# Recognition of a RelE/StbE toxin by a nanobody

A surface that mixes charged and nonpolar side chains poses a double problem: a binder must cover the hydrophobic parts while compensating polar groups for the water they lose. The target here, a bacterial RelE/StbE family addiction module toxin, presents such a surface across helices, strands and loops.

Toxin sequence: MKIVFSEKAEKQFLKLDHPIQKQIQKFVKRLEQTKNPRETGKMLVGNLLGFWRYRVGDYRLICRIQDKELVIIVVEVGHRRKVYASR

Starting nanobody sequence: EVQLVESGGGVVQPGRSLRLSCAASGFLFAFMYMHWVRQAPGKGLEWIGNIYSGGTTNYNPSLKSLVTISRDDSTNTLYLQMNSLRAEDTAIYYCAKGSADGSRYYPRLIMNYWGKGTLVTVSS

Numbering is sequential along each chain and follows no antibody scheme. All structures and binding outcomes are computed predictions, not measurements. Every replacement is made in the binder, and each variant is compared with the template, the best design up to that point.

## Met32 to Phe and Arg104 to Ser

Met32 in CDR1 rests against toxin Phe5 and Glu10. Arg104 in CDR3 touches toxin Phe51 and hydrogen-bonds with Asn47 and Arg64. The paired replacement appears inconsequential for predicted binding, and the template stays. Phe32 keeps the same partners, while Ser104 makes no lasting contact. New hydrogen bonds from binder Ala100 and Asn112 may compensate.

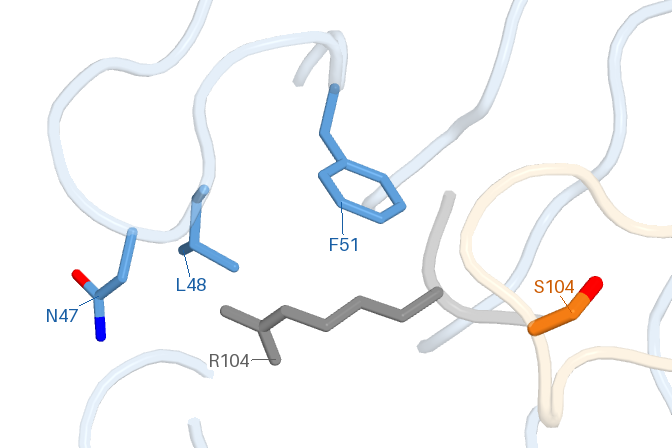
Arg104 to Ser beside toxin Asn47 and Phe51, with the old side chain gray, the new orange and toxin residues blue. Throughout, dashed lines are the polar contacts of just the one model drawn; the text follows the consensus of the predictions, so the two can differ.

## Pro107 to Gly

Pro107 in CDR3 lies against toxin Arg64 and Ile73, its backbone hydrogen-bonded to Gln66. Predicted binding strength for the glycine variant seems level with the template, which is retained. Gly107 loses the packing but keeps the hydrogen bond, suggesting that the ring is dispensable.

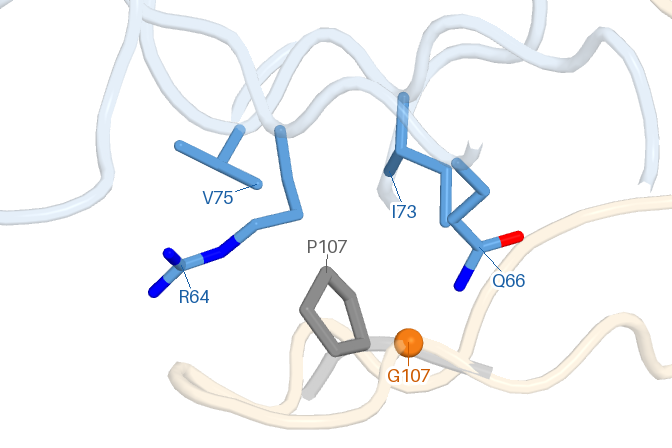
Pro107 to Gly beside toxin Arg64, Gln66 and Ile73.

## Leu28 to Ile and Lys97 to Ala

Leu28 in CDR1 contacts toxin Phe5, Glu10 and Phe13, and Lys97 in CDR3 forms a salt bridge with that glutamate. With both replaced, predicted binding is down against the template. The variant cannot be placed reliably, so the missing charge and the altered branching both remain possible causes.

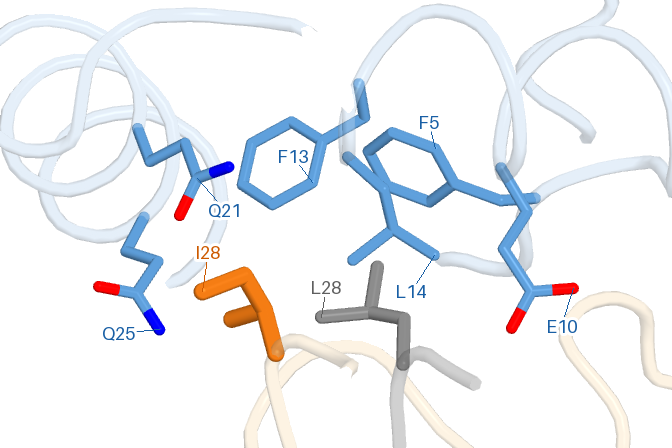
Leu28 to Ile near toxin Phe5, Glu10 and Phe13.

## Gly102 to Asp

Gly102 in CDR3 only grazes toxin Ser6. Aspartate appears beneficial to predicted binding, and this variant becomes the template. Asp102 hydrogen-bonds to toxin Ser6 and the backbone of Lys8. A carboxylate suits the start of a helix, where backbone amides lack partners, and this probably outweighs repulsion from nearby toxin Glu7.

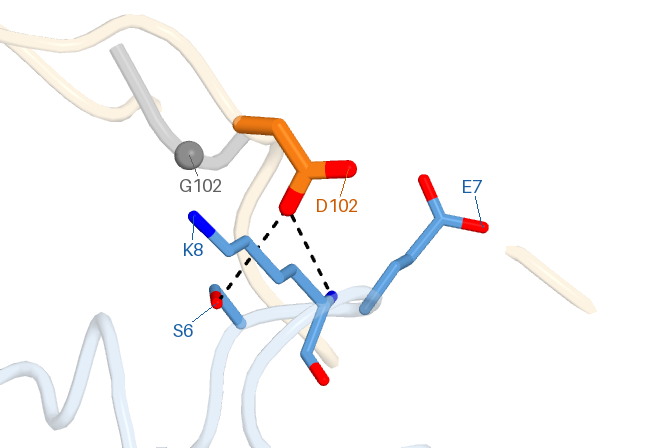
Gly102 to Asp beside toxin Ser6, Glu7 and Lys8.

## Ala100 to Leu and Asp101 to Arg

In CDR3, Ala100 pairs backbone to backbone with toxin Phe5 and Glu7 and touches Ser6 and Ile73. Binder Asp101 brushes the same serine. Predicted binding strength for this variant seems far lower than for the template. Although Arg101 forms a salt bridge with toxin Glu7, binder residues 99, 100 and 102 lose hydrogen bonds to the toxin backbone. Added bulk may unseat the loop.

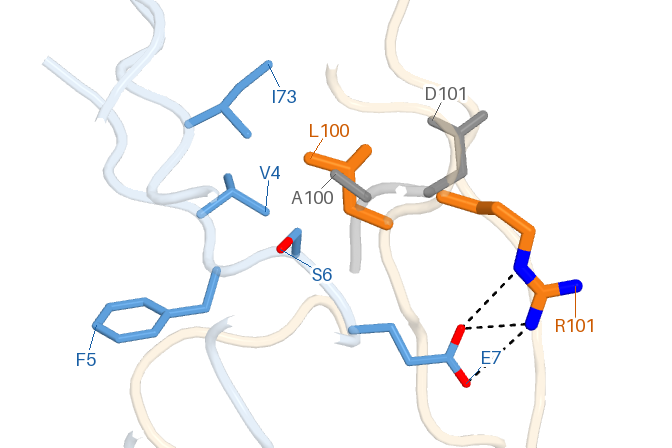
Ala100 to Leu and Asp101 to Arg beside toxin Val4, Glu7 and Ile73.

## Phe31 to Tyr and Tyr33 to Val

In CDR1, Phe31 leans on toxin Gln25 and Val28, and Tyr33 on toxin Val4. With both replaced, predicted binding is up, and the pair is carried forward. Tyr31 meets toxin Phe13, Gln21 and Gln25, while Val33 scarcely reaches the toxin. Binder Ser53 switches its hydrogen bond from toxin Glu32 to Gln25. Tyrosine plausibly suits this partly aromatic, partly polar patch, but either replacement could be responsible.

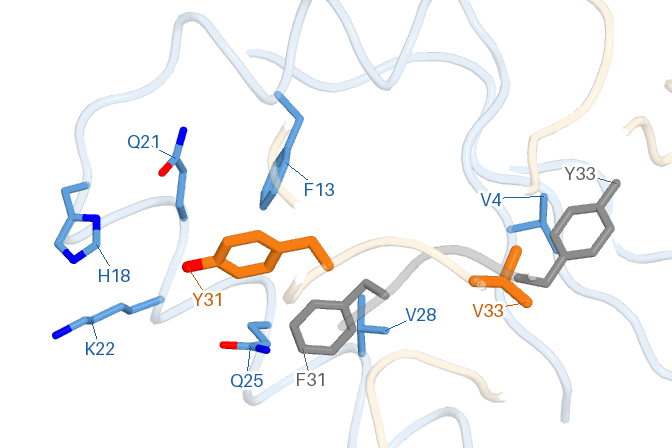
Phe31 to Tyr and Tyr33 to Val beside toxin Val4, Phe13, Gln21 and Gln25.

## Met32 to His and Lys97 to Glu

Binder Met32 touches toxin Phe5 and Glu10, and binder Lys97 pairs with that glutamate. The replacements appear strongly detrimental to predicted binding. No dependable arrangement of the complex emerges. Facing one carboxylate with another is a likely penalty, though the more polar histidine may contribute.

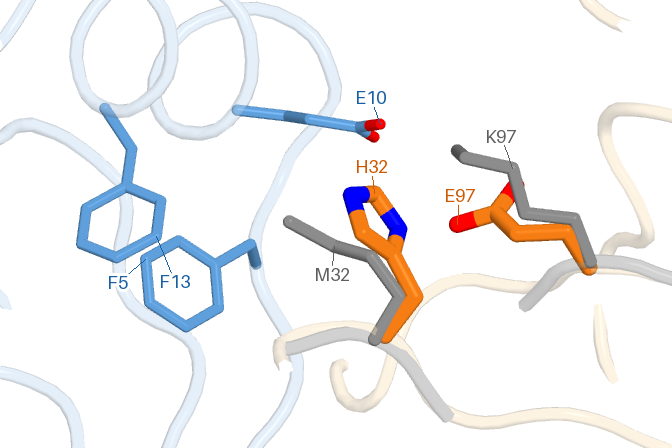
Met32 to His and Lys97 to Glu, overlaid on the template's pose near toxin Phe5, Glu10 and Phe13.

## Leu28 to Tyr

Binder Leu28 now sits against toxin Phe13 and Leu14. Predicted binding strength for the tyrosine variant seems lower than for the template. Tyr28 hydrogen-bonds to toxin His18 and Gln21 but leaves Phe13, and binder Ser53 loses its bond to toxin Gln25. The new polar contacts apparently fail to repay these losses.

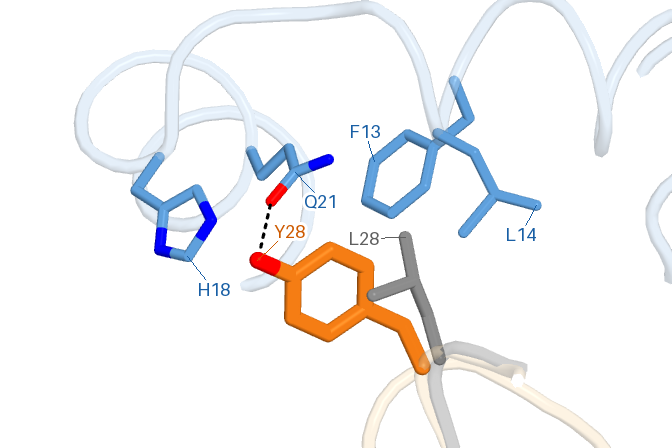
Leu28 to Tyr beside toxin Phe13, Leu14, His18 and Gln21.

## Arg104 to Pro and Pro107 to Tyr

Binder Arg104 reaches toxin Asn47, Phe51 and Arg64, while binder Pro107 contacts toxin Arg64, Gln66 and Ile73. With both replaced, predicted binding is sharply down against the template. The nanobody shifts, Pro104 retains only a backbone bond to toxin Arg64, and Tyr107 lies on toxin Val71 and Ile73. Since small residues are tolerated at both positions, backbone restriction or bulk is the likelier cause.

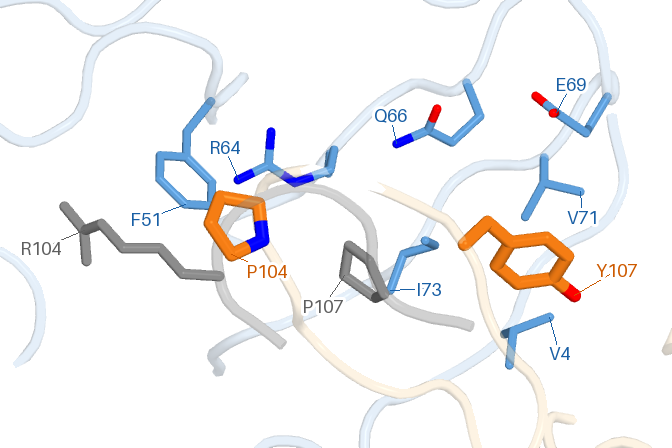
Arg104 to Pro and Pro107 to Tyr beside toxin Phe51, Arg64, Val71 and Ile73.

## Leu28 to Val and Tyr52 to Glu

Binder Leu28 touches toxin Phe13 and Leu14, and Tyr52 in CDR2 covers toxin Lys2, Ile3 and Val4. This pair appears strongly detrimental to predicted binding. Val28 keeps only toxin Leu14, and Glu52 only toxin Lys2. Reduced nonpolar coverage at either site could explain the drop.

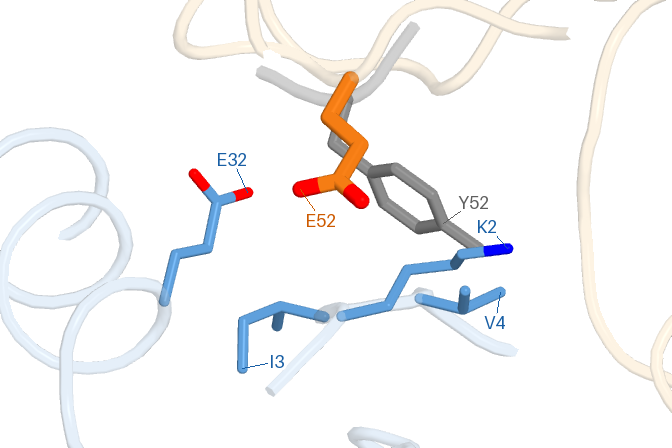
Tyr52 to Glu beside toxin Lys2, Ile3, Val4 and Glu32.

## Asp102 to Gly

Binder Asp102 hydrogen-bonds to toxin Ser6 and Lys8. Predicted binding strength for the glycine variant seems lower than for the template. Gly102 holds no persistent contact, supporting the inference that the aspartate's bonds are worth the nearby like charge.

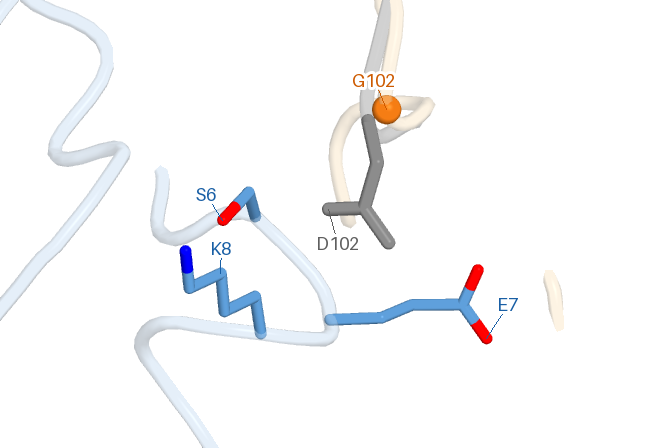
Asp102 to Gly beside toxin Ser6, Glu7 and Lys8.

## Ser53 to Phe and Ala100 to Phe

Ser53 in CDR2 hydrogen-bonds to toxin Gln25, and binder Ala100 lies along the toxin backbone at Phe5 and Glu7. With phenylalanine at both positions, predicted binding is far down against the template. The modelled placement is too uncertain to interpret, but either ring may crowd a close approach.

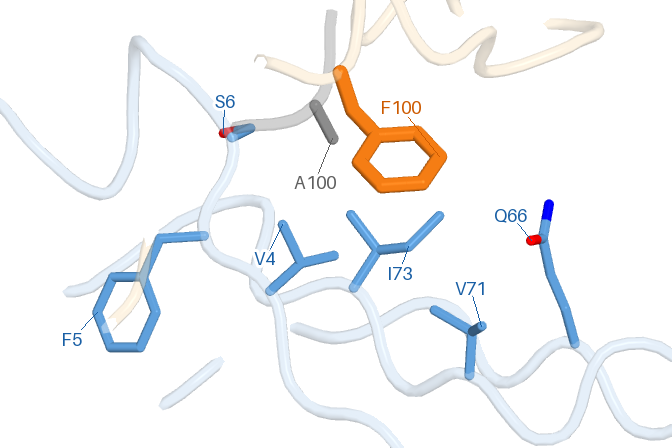
Ala100 to Phe near toxin Val4, Phe5, Ser6 and Ile73.

## Gly54 to Glu and Leu109 to Asn

The backbone of Gly54 in CDR2 bonds to toxin Glu32, and Leu109 in CDR3 covers toxin Val4, Val71 and Ile73. The replacements appear strongly detrimental to predicted binding. The nanobody moves, Glu54 touches toxin Lys2 instead, and Asn109 disengages. Lost hydrophobic contact and an acid near toxin Glu32 are both plausible costs.

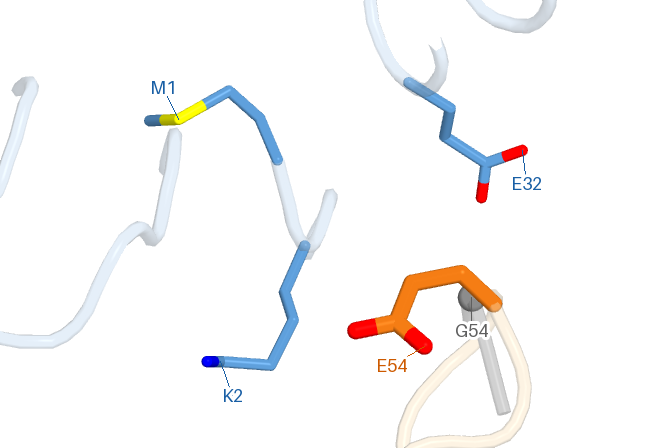
Gly54 to Glu near toxin Lys2 and Glu32, with the template overlaid on the variant's pose.

## Asn58 to Glu and Tyr105 to Asp

Asn58 in CDR2 skims toxin Lys2, as Tyr105 in CDR3 does toxin Arg64. Predicted binding strength for this variant seems lower than for the template. Glu58 gains a salt bridge with toxin Lys2, while Asp105 stays marginal. These local contacts do not explain the decline, though losses at binder Tyr52, Ser53 and Ala100 might.

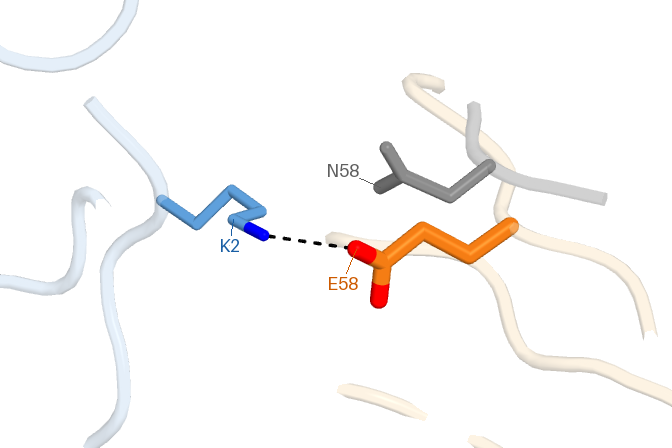
Asn58 to Glu beside toxin Lys2.

## Tyr31 to Ser and Ser53 to Arg

Binder Tyr31 spans toxin Phe13, Gln21 and Gln25, and binder Ser53 also bonds to Gln25. With both replaced, predicted binding is steeply down against the template. Both new residues hydrogen-bond to toxin Gln25, and Arg53 forms a salt bridge with toxin Glu32. Lost aromatic packing, or bulk at position 53, probably outweighs these gains.

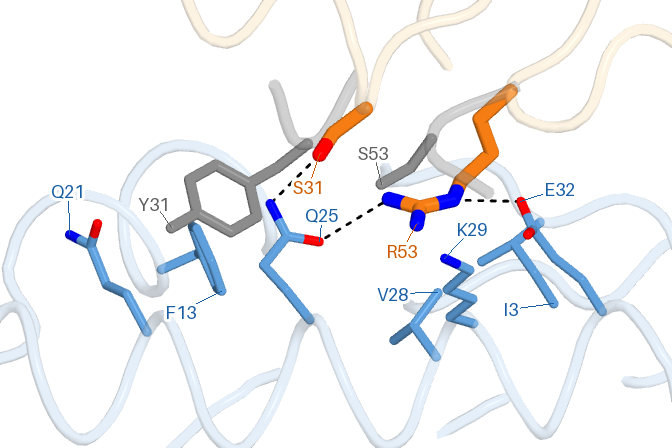
Tyr31 to Ser and Ser53 to Arg beside toxin Phe13, Gln25 and Glu32.

## Gly54 to Asp and Tyr105 to Asp

Binder Gly54 bonds through its backbone to toxin Glu32, while binder Tyr105 hardly meets toxin Arg64. The aspartates appear strongly detrimental to predicted binding. Asp54 keeps the bond and presses against that glutamate, and Asp105 remains peripheral. The nanobody shifts, giving up contacts with toxin Ile3, Phe13 and Leu14. Charge repulsion or the loss of glycine's flexibility may contribute.

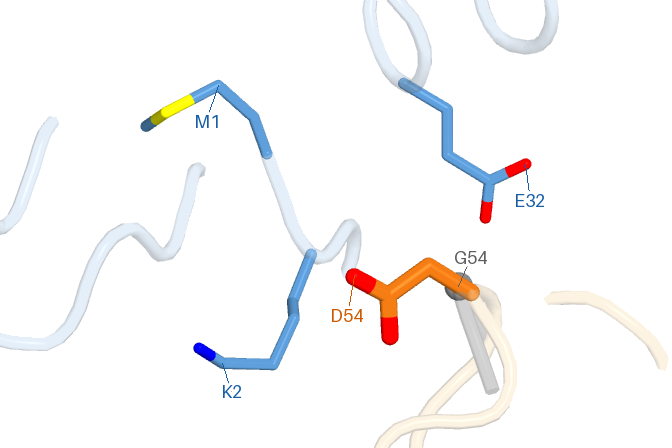
Gly54 to Asp near toxin Lys2 and Glu32, with the template overlaid on the variant's pose.

## Phe27 to His and Ala30 to Lys

In CDR1, Phe27 makes glancing contact with toxin Glu10, and the Ala30 backbone bonds to toxin Gln25. Predicted binding strength for this variant seems higher than for the template, and both replacements are kept. His27 rests on toxin His18 and hydrogen-bonds to Gln21, while Lys30 preserves the backbone bond. The histidine contacts offer a likely explanation, although neither replacement is tested alone.

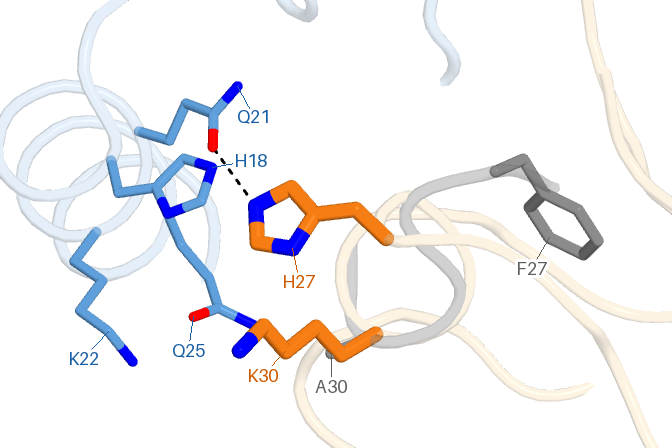
Phe27 to His and Ala30 to Lys near toxin His18, Gln21 and Gln25, with the template overlaid on the variant's pose.

## The resulting interface

The best design combines Phe27 to His, Ala30 to Lys, Phe31 to Tyr, Tyr33 to Val and Gly102 to Asp. Its interface is confidently modelled, and its predicted binding is far better than that of the starting nanobody.

Final sequence: EVQLVESGGGVVQPGRSLRLSCAASGHLFKYMVMHWVRQAPGKGLEWIGNIYSGGTTNYNPSLKSLVTISRDDSTNTLYLQMNSLRAEDTAIYYCAKGSADDSRYYPRLIMNYWGKGTLVTVSS

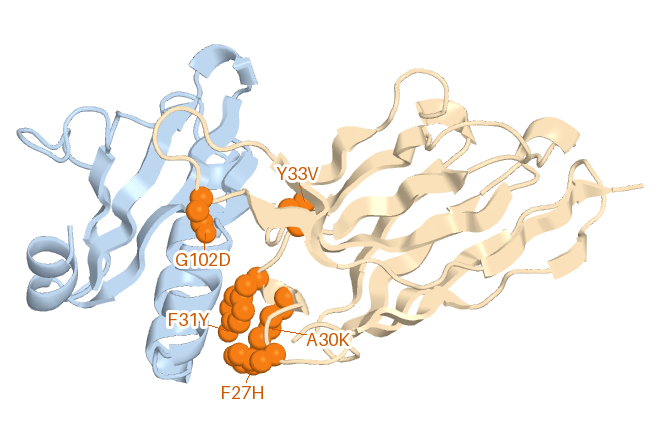
The final complex, with the toxin pale blue, the binder pale orange and side chains that differ from the start as orange spheres.

In CDR3, the predictions favor a small Ala100 against the toxin backbone, a carboxylate at 102 beside toxin Ser6 and Lys8, a positive Lys97 opposite toxin Glu10, and a hydrophobic Leu109 over toxin Val4 and Val71. Along the toxin's helices they favor aliphatic Leu28, aromatic Tyr31 and a polar ring at 27. In CDR2 they favor aromatic Tyr52 over the toxin's first strand, followed by compact Ser53 and Gly54. Of these preferences, only those at 28 and 102 rest on single replacements.

Binder positions 104 and 107 tolerate smaller residues, but not proline and tyrosine together. The predictions also disfavor variants with bulk at 53 or 100, or acids at 52, 54, 97 or 105. An added salt bridge or hydrogen bond is generally a poor trade here when it comes at the expense of nonpolar packing or backbone pairing.